Q: The target is an Lrp/AsnC family transcriptional regulator from Burkholderia. Every structure and ranking discussed here is a computed prediction, and none has been measured in an assay.
Target sequence: MKRLRDERYIQQDVAVVDPNKVGLPLTMLVLVQVERERVDLLDEFKRFLKSLPEVMQCYVVTGRADFVLMIAMRDIDHYEEFSTRVFRQHHNIRHFETMVVMSRVKVGLSLPIGCD
Starting design, an antibody Fv with HC and LC each numbered sequentially from 1: VH: EVKLHQSGAELVNPGASVKISCKAPGYININSDTEWVKQRPGHGLEWIGEIELEDGDTNYNEKFKDKATFTADTSSNTAYMQLSSLTSDDSAVYYCAKNALMYWGQGTTVTVSS VL: DIELTQSPSSMYASLGERVTITCKASQDRILSKNWFQQKPGKSPKTLIYHAFFLKDGVPSRFSGSGSGQDYSLIISSLEFEDMGIYYCLQFFKTPFTFGGGTKLELK

A model of the two together, with the target as the first chain:
Amino acid sequence: MKRLRDERYIQQDVAVVDPNKVGLPLTMLVLVQVERERVDLLDEFKRFLKSLPEVMQCYVVTGRADFVLMIAMRDIDHYEEFSTRVFRQHHNIRHFETMVVMSRVKVGLSLPIGCD
Amino acid sequence: EVKLHQSGAELVNPGASVKISCKAPGYININSDTEWVKQRPGHGLEWIGEIELEDGDTNYNEKFKDKATFTADTSSNTAYMQLSSLTSDDSAVYYCAKNALMYWGQGTTVTVSS
Amino acid sequence: DIELTQSPSSMYASLGERVTITCKASQDRILSKNWFQQKPGKSPKTLIYHAFFLKDGVPSRFSGSGSGQDYSLIISSLEFEDMGIYYCLQFFKTPFTFGGGTKLELK
């Protein structure tokens, strides 16, 4: 393990936490479309998203959305306040679409190393 | 309380260089930028710049671009700031911070002797 | 550069008093703002993130408000432990900038 870290094969060690036991049982997937794609405005938007502790993962994607977020929430009321303050008020968000996770069928960071 | 660990206080001569380390716990998001901040006695806070540990991208405050150099070691989740050509104006407490300045280090006092 | 004008620069207040510290930005609609508390000899401690959200572990007597260019940190009922210097920060656009600070002392 130490050799794999020294050669940068392993980027980080993390603990996997039960979201129900820490009071964040609600997971949401949010698709975001930006208003403007100019490089400086996208850099500002990425900084904004990266700074939100509620956002567990954030990806720039292809297709009809520009960003995909995985968000952890206490409940629906928490999300309503969060979306009002964060998504609806941000100058570079044209549209967002929220999907509530009903069950976690498979969750992990495992890579299929050695699968041929 | 989450706390970043910085290297210890430095007493250095004018014209020398110093390198300050900032280690984050492993549970801090690897994509989080490391911010560097200067505080002189009786002065406010000044942002020096930032480095993203994963890709090494840097962004410097123009005021400090000839003074500070950022590097990182992602395997140890450690960022570094080197201050060069030290003068008395560089005597300060230097902080690192992560996740949009949500988590702060304890500070590193640098004293440039006269 | 985005300038943050913080007021007052210092103030005295009594225990139980409502305290308001203001931070005026030179640009409109900046949501990427934090409030910090710093006690003598200690590192800054984040209280409010993104102008409105209370960081976990921070007492509920602290809150953030504001719109446009004008943002405020509010302490609903001052406690002895709230003494220190308060700063606002913007991280919307580099270089990141801080307000000049507000020193809060017990009357």

Q: The first design combines two LC substitutions, Tyr49Trp in the framework and Phe52Asn in CDR-L2. How does it compare with the starting design?

A: In the starting design, LC Tyr49 packs against the target's Pro53 and Glu54 and hydrogen-bonds to Glu54, while LC Phe52 lies on the target's Arg85. With both replaced, the design ranks far worse, so the start remains the running best. The model finds no dependable placement for either new side chain. Asparagine is smaller than phenylalanine and not aromatic, which may cost packing on Arg85, but the pair can't be separated.

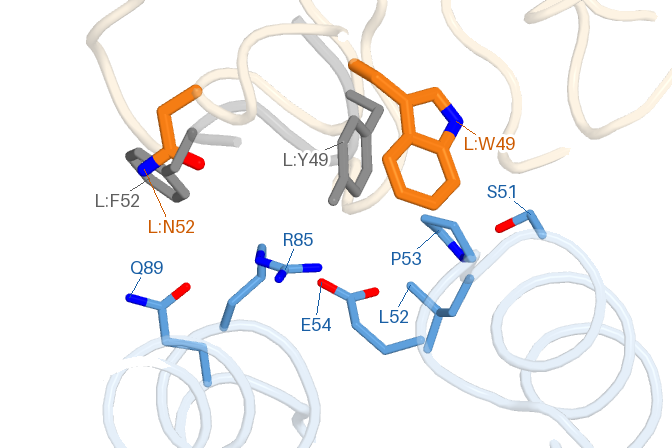
LC Tyr49Trp and Phe52Asn near the target's Pro53, Glu54 and Arg85, with the old side chains gray, the new ones orange and the target's residues blue. Dashes in these pictures mark polar contacts in a single prediction; the text follows the consensus of the predictions, so the two can differ.

Q: What about LC Tyr49Phe alone?

A: This substitution keeps the aromatic ring that rests on the target's Pro53 and Glu54 but removes the hydroxyl, the polar group at the ring's tip. Predicted affinity falls sharply, and the running best is unchanged. The phenylalanine isn't placed with confidence. A likely reason is that it can't replace the tyrosine side chain's hydrogen bond to Glu54.

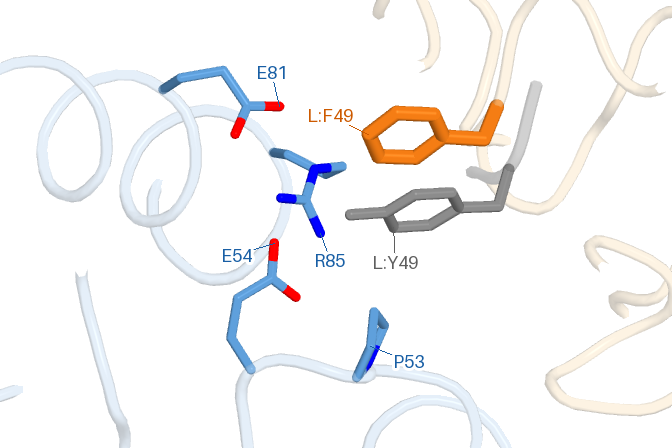
LC Tyr49Phe beside the target's Pro53 and Glu54.

Q: The next design changes CDR-L3 with LC Phe91Asp. What does that do?

A: LC Phe91 packs on the target's Ser51, in the loop that follows a helix. The aspartate version ranks far lower and is dropped. Its position against the target is unreliable in the model. Aspartate is small and charged, so it probably can't supply the packing that the phenylalanine gave.

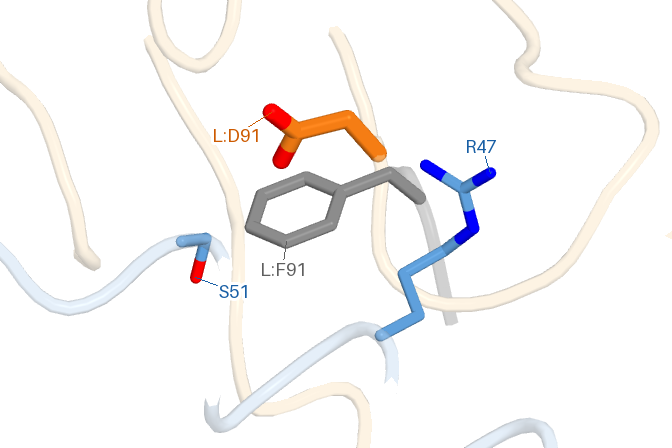
LC Phe91Asp near the target's Arg47 and Ser51.

Q: And LC Ser32Ile, in CDR-L1?

A: LC Ser32 sits at the edge of the contact, only grazing the target's Phe48. Even so, the design ranks far worse, and the start stays the running best. The model doesn't settle on a trustworthy position for the isoleucine. Such a light contact doesn't explain so large a drop; the added bulk may disturb the neighbouring loops.

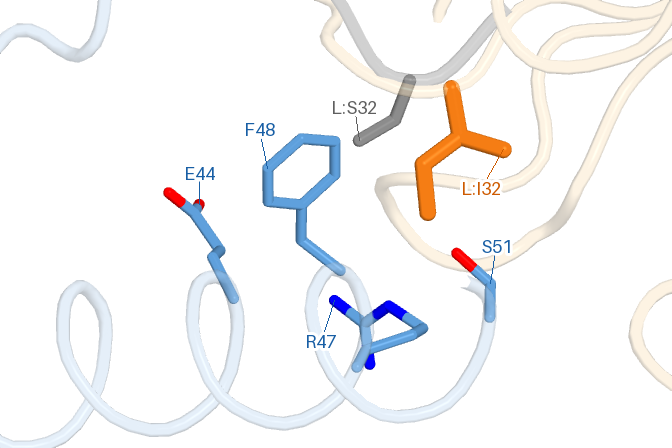
LC Ser32Ile near the target's Glu44, Arg47, Phe48 and Ser51.

Q: Next, LC Tyr49Phe returns, paired with HC Ile30Leu in CDR-H1. How does the pair fare?

A: HC Ile30 just brushes the target's Gln12, while LC Tyr49 has its packing and hydrogen bond at Pro53 and Glu54. The pair ranks far worse, leaving the running best as it was. Neither new residue has a reliable modelled contact. The lost hydroxyl at LC 49 may again matter, since that substitution also does badly alone; the leucine's share is unknown.

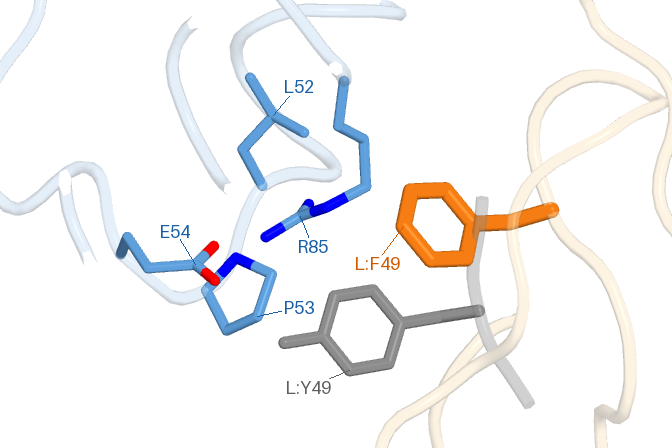
LC Tyr49Phe, one of this design's two substitutions, near the target's Pro53 and Glu54.

Q: What if LC 49 becomes arginine instead, as Tyr49Arg?

A: The tyrosine being replaced packs on the target's Pro53 and Glu54 and hydrogen-bonds to Glu54. With arginine, the design ranks far better and becomes the running best, so LC Arg49 is carried forward. It still packs on Pro53 and now forms a salt bridge with Glu54; elsewhere, LC Arg29 gains packing on the target's His91. The likely gain is a positive charge facing a negative one.

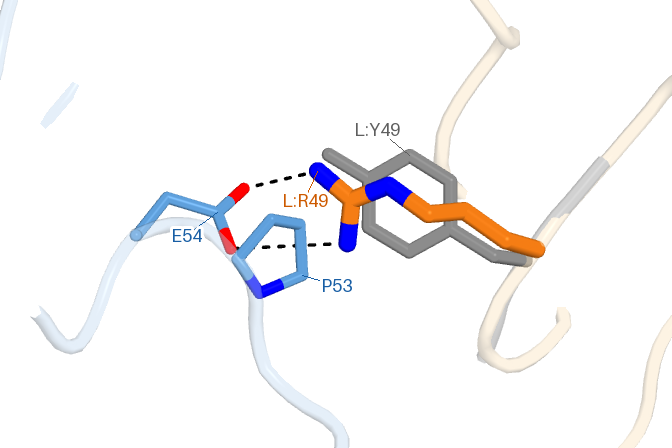
LC Tyr49Arg with the target's Pro53 and Glu54.

Q: On that background, two LC substitutions come together: Ser32His in CDR-L1 and His50Phe in CDR-L2. What happens?

A: LC Ser32 still only skims the target's Phe48, but LC His50 hydrogen-bonds to Ser51 and packs on Ser51 and Leu52. Predicted affinity falls steeply, and the LC Arg49 design remains the running best. The modelled interface is too uncertain to give new contacts. Phenylalanine can't make the histidine side chain's hydrogen bond, which may contribute, though the larger residue at LC 32 may too.

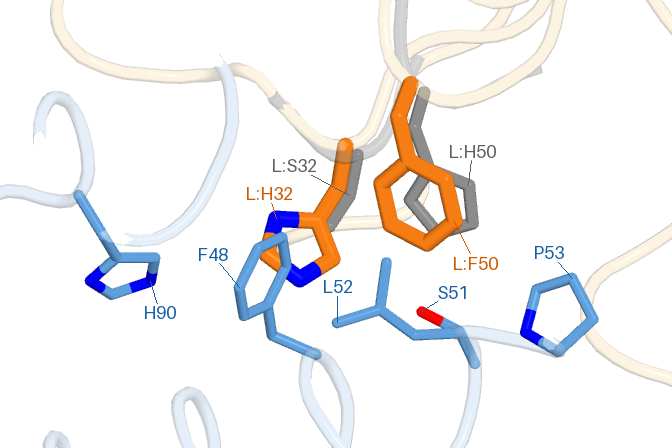
LC Ser32His and His50Phe laid onto the earlier design's pose, near the target's Phe48, Ser51 and Leu52.

Q: Now LC Phe52Met in CDR-L2 with LC Phe96Trp in CDR-L3?

A: LC Phe52 packs on the target's Arg85, and LC Phe96 packs on its Arg47, both on helices. The double substitution ranks far lower and isn't kept. Neither methionine nor tryptophan gets a firm placement. Methionine lacks the aromatic ring that lay against Arg85, a possible loss, but tryptophan's extra size could be equally to blame.

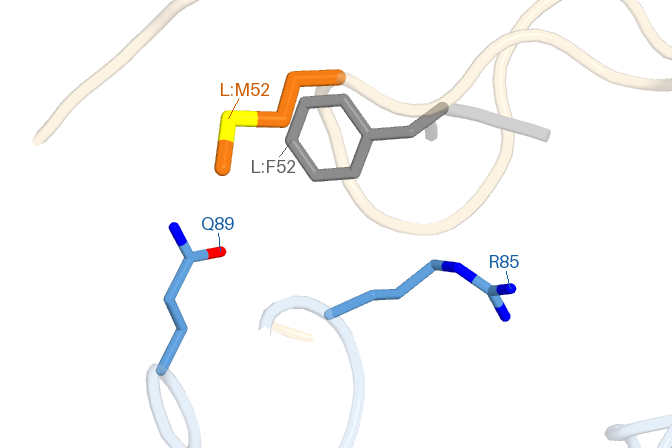
LC Phe52Met near the target's Arg85 and Gln89.

Q: What about LC Phe52Val together with LC Lys93Glu?

A: LC Phe52 has the same packing on the target's Arg85, and LC Lys93, in CDR-L3, forms a salt bridge with Glu44. This design ranks far worse, so the running best stands. No new contact can be read with confidence. Glutamate puts a negative charge where lysine met the negative Glu44, so repulsion is a plausible factor, alongside the smaller side chain at LC 52.

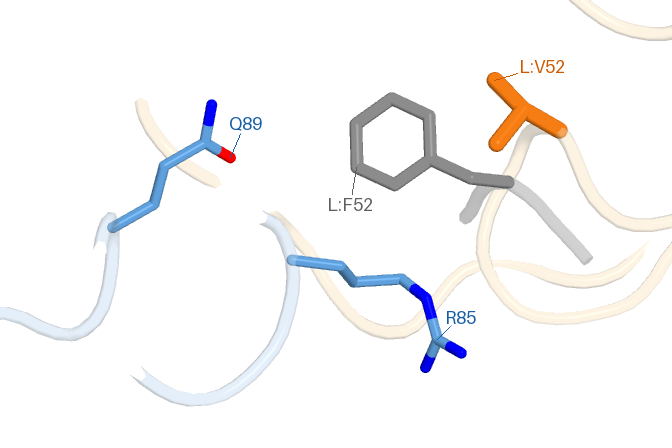
LC Phe52Val near the target's Arg85 and Gln89.

Q: The next design joins HC Ile30Phe in CDR-H1 with LC Phe53Trp in CDR-L2. How does it rank?

A: HC Ile30 packs on the target's Gln12, and LC Phe53 packs on Phe82, Arg85 and Val86 along a helix. The pair ranks better, and both substitutions join the running best. HC Phe30 now packs on the target's Ser51 and Pro53, while LC Trp53 keeps Phe82 and Arg85 and adds a hydrogen bond to Glu81. Larger aromatic surfaces probably help, but the gain can't be assigned to either one.

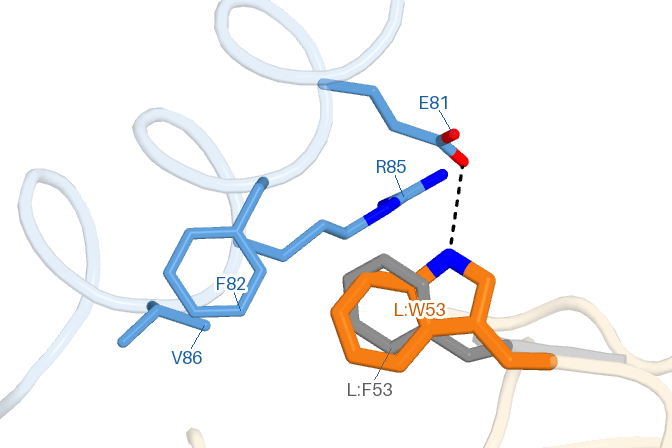
LC Phe53Trp with the target's Glu81, Phe82, Arg85 and Val86.

Q: Next come HC Glu52Asp in CDR-H2 and LC Phe92Thr in CDR-L3. What is the result?

A: HC Glu52 forms a salt bridge with the target's Lys50; LC Phe92 has only fleeting contact with Glu44, Arg47 and His90. Predicted affinity rises, and both changes are carried forward. HC Asp52 keeps the salt bridge, and LC Thr92 touches Glu44 and Arg47 just as lightly. Nearby, the HC Asn31 side chain gains a hydrogen bond to the backbone of Lys50, and LC Leu31 moves its packing to His90. Keeping the negative charge at HC 52 seems sensible, but which substitution helps is unresolved.

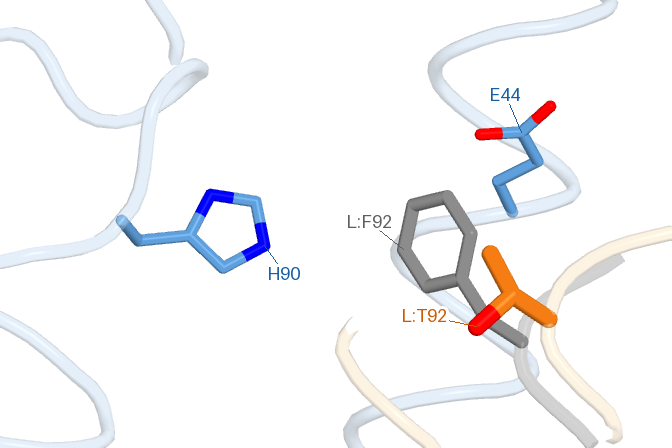
LC Phe92Thr near the target's Glu44 and His90.

Q: Two CDR-L1 substitutions follow, LC Arg29Ser and LC Leu31Gln. Do they improve on that?

A: LC Arg29 packs on the target's His91, and LC Leu31 packs on His90. With both replaced, the design ranks far worse and is set aside. Serine now just grazes Glu44, while glutamine packs on Phe48. Further off, LC Trp53 loses its hydrogen bond to Glu81 and its packing on Phe82, and LC Phe52 loses Arg85. That wider loss may explain the drop, without showing which substitution causes it.

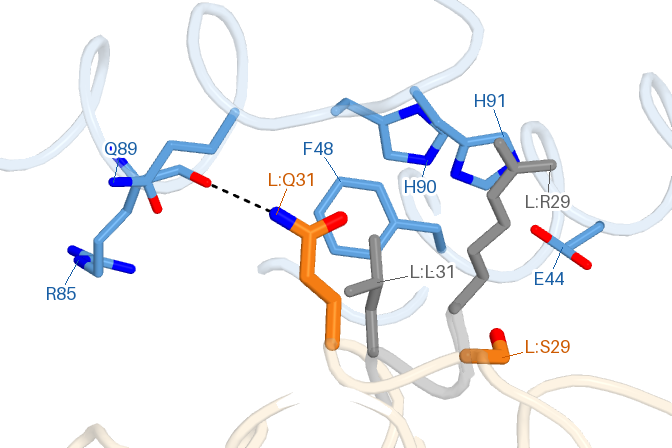
LC Arg29Ser and Leu31Gln near the target's Glu44, Phe48, His90 and His91.

Q: What about LC Trp53His in CDR-L2 with LC Thr94Glu in CDR-L3?

A: LC Trp53 hydrogen-bonds to the target's Glu81 and packs on Glu81, Phe82, Arg85 and Val86, while LC Thr94 just reaches Arg47. The new pair ranks far lower, and the running best keeps both original residues. Neither replacement has a settled position. Histidine is smaller than tryptophan and probably covers less of that helix, though the glutamate's effect isn't isolated.

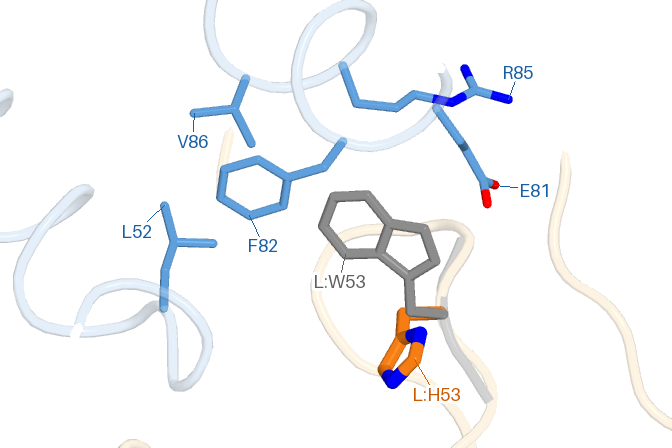
LC Trp53His laid onto the earlier design's pose, near the target's Glu81, Phe82, Arg85 and Val86.

Q: The next design has HC Ala100Leu in CDR-H3 and LC Phe96Arg in CDR-L3. How does it do?

A: HC Ala100 packs on the target's Ser51, and LC Phe96 packs on Arg47. Together the substitutions make predicted affinity fall sharply, so neither is adopted. The model offers no contacts worth trusting for them. Arginine at LC 96 would bring positive charge towards the positive Arg47, one plausible problem; leucine's added bulk is another change that can't be ruled out.

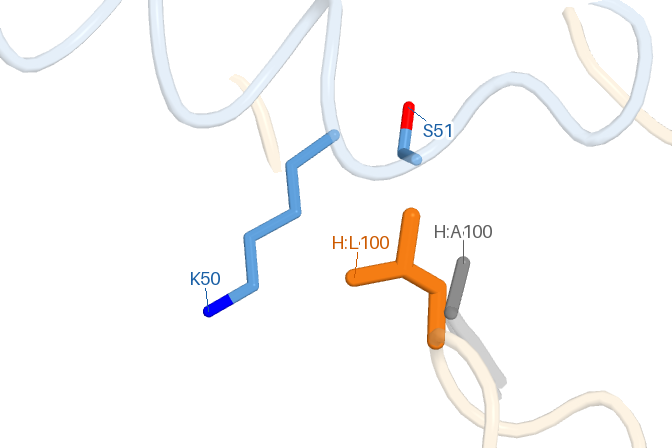
HC Ala100Leu laid onto the earlier design's pose, near the target's Lys50 and Ser51.

Q: And HC Ala100Gly with LC Leu31Val?

A: The alanine packs on the target's Ser51, the leucine on His90. This design ranks far worse, leaving the running best in place. HC Gly100 hardly meets Ser51, and LC Val31 packs on Phe48 instead of His90. HC Phe30 also loses Pro53, and HC Asn31 loses its hydrogen bond to the backbone of Lys50. Both new side chains are smaller, so reduced packing is a reasonable inference, with the blame shared.

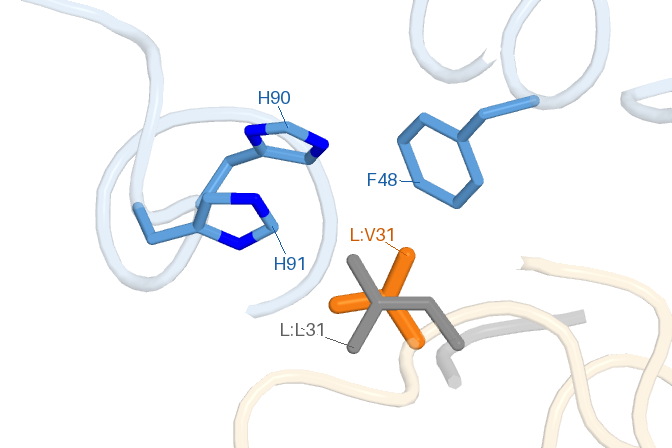
LC Leu31Val near the target's Phe48, His90 and His91.

Q: Now HC Asp52Glu, reversing an earlier change, with HC Ala100Val?

A: HC Asp52 holds a salt bridge with the target's Lys50, and HC Ala100 packs on Ser51. The combination ranks far lower and isn't carried forward. Both local contacts survive, yet the whole pose shifts: HC Glu50 loses its salt bridge with Arg47, and HC Asn31 loses its contacts with Lys50. The lost charge pairing may account for part of the fall, but not for which substitution moves the pose.

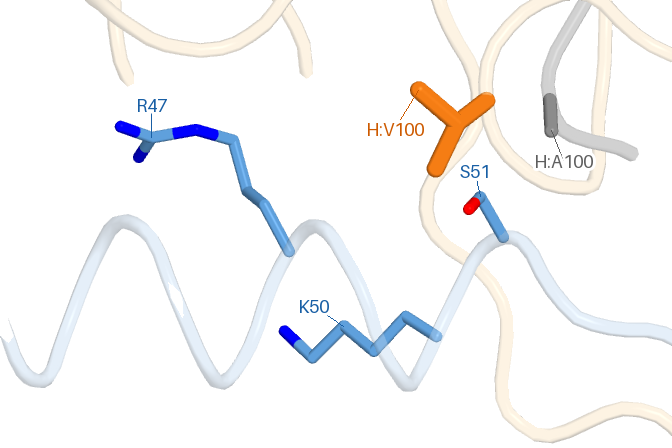
HC Ala100Val near the target's Arg47, Lys50 and Ser51.

Q: What happens with LC Arg49Pro and LC His50Arg together?

A: LC Arg49 packs on the target's Pro53 and pairs with Glu54 in a salt bridge; LC His50 hydrogen-bonds to Ser51 and packs on Ser51 and Leu52. Replacing both makes the design rank far worse, and the running best is unchanged. The new interface isn't resolved with any certainty. Proline has no charge to offer Glu54, a likely loss, while the effect of arginine at LC 50 remains unseparated.

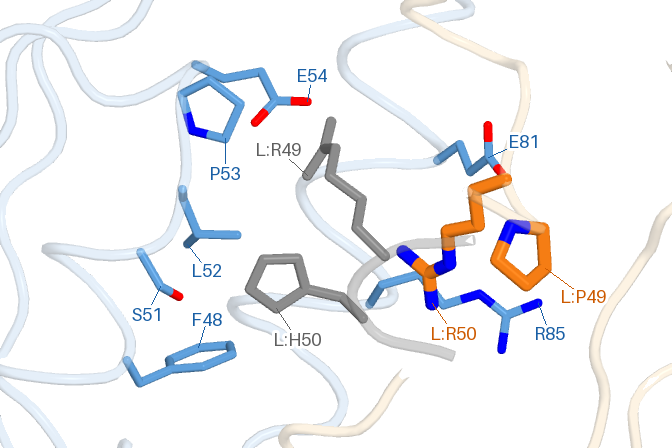
LC Arg49Pro and His50Arg laid onto the earlier design's pose, near the target's Ser51, Leu52, Pro53 and Glu54.

Q: The next design pairs HC Phe30Asp in CDR-H1 with LC Arg29Ile in CDR-L1. Where does it land?

A: HC Phe30 packs on the target's Pro53, and LC Arg29 packs on His91. The pair ranks worse, though not drastically so, and isn't kept. Neither new residue holds a steady contact with the target. LC Ile30 gains packing on His90 and His91, but HC Asn31 loses Lys50. Aspartate lacks the aromatic surface that met Pro53, which may matter, but the isoleucine changes at the same time.

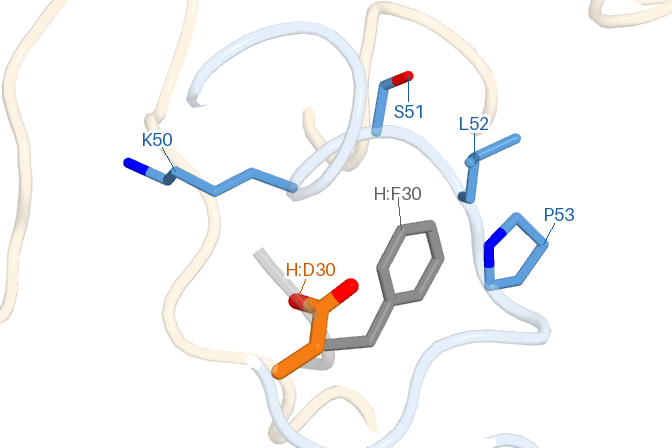
HC Phe30Asp near the target's Lys50, Ser51, Leu52 and Pro53.

Q: Which design is best overall, and how does it differ from the start?

A: The best is the one that gained HC Glu52Asp and LC Phe92Thr. It also carries HC Ile30Phe, LC Tyr49Arg and LC Phe53Trp, and it ranks far better than the start.
Final design, HC and LC: VH: EVKLHQSGAELVNPGASVKISCKAPGYINFNSDTEWVKQRPGHGLEWIGEIDLEDGDTNYNEKFKDKATFTADTSSNTAYMQLSSLTSDDSAVYYCAKNALMYWGQGTTVTVSS VL: DIELTQSPSSMYASLGERVTITCKASQDRILSKNWFQQKPGKSPKTLIRHAFWLKDGVPSRFSGSGSGQDYSLIISSLEFEDMGIYYCLQFTKTPFTFGGGTKLELK

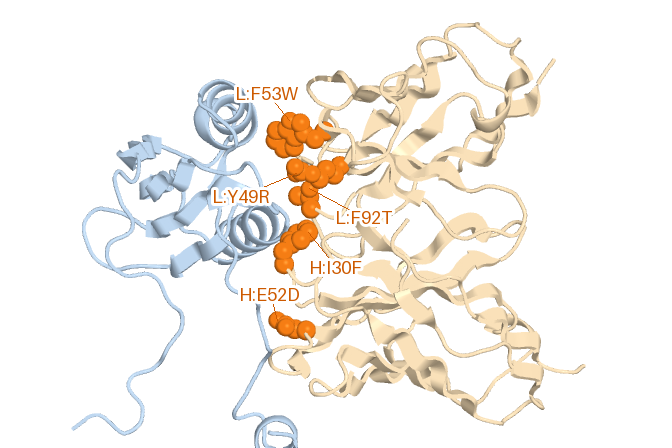
The whole final complex, with the target pale blue, the binder pale orange and the side chains that differ from the start shown as orange spheres.

Q: What does this target want from a binder?

A: The predictions favor matching its charges. The clearest case is LC 49, facing the target's Glu54: arginine alone ranks far better than tyrosine, and phenylalanine alone far worse. At HC 52, an acidic residue pairs with Lys50 whether it is glutamate or aspartate, and the tests don't separate the two. HC Asp33 and HC Glu50, never changed, supply salt bridges to Lys50 and Arg47. LC Lys93 suits Glu44, and a glutamate there looks unwise, though it was tried only alongside another change.

They also favor broad aromatic side chains over the helix containing Glu81, Phe82, Arg85 and Val86. Tryptophan at LC 53 and phenylalanine at LC 52 fill that role; smaller or non-aromatic replacements accompany large drops, always in combination. LC Phe91 has firmer support, since aspartate alone ranks far worse. Phenylalanine at LC 96, near Arg47, and at HC 30, near Pro53, also seems worth keeping, with the same doubt about paired changes.

Around Ser51, the predictions favor keeping HC Ala100 and LC His50, though every alternative was tested in a pair. LC Ser32 should stay small, since isoleucine alone costs a great deal for reasons the contacts don't show. LC Arg29 and LC Leu31, by His91 and His90, are best left alone until their substitutions are tested separately. Above all, avoid removing the charge partner of Glu54, placing like charges together, or trading aromatic packing for small or acidic side chains.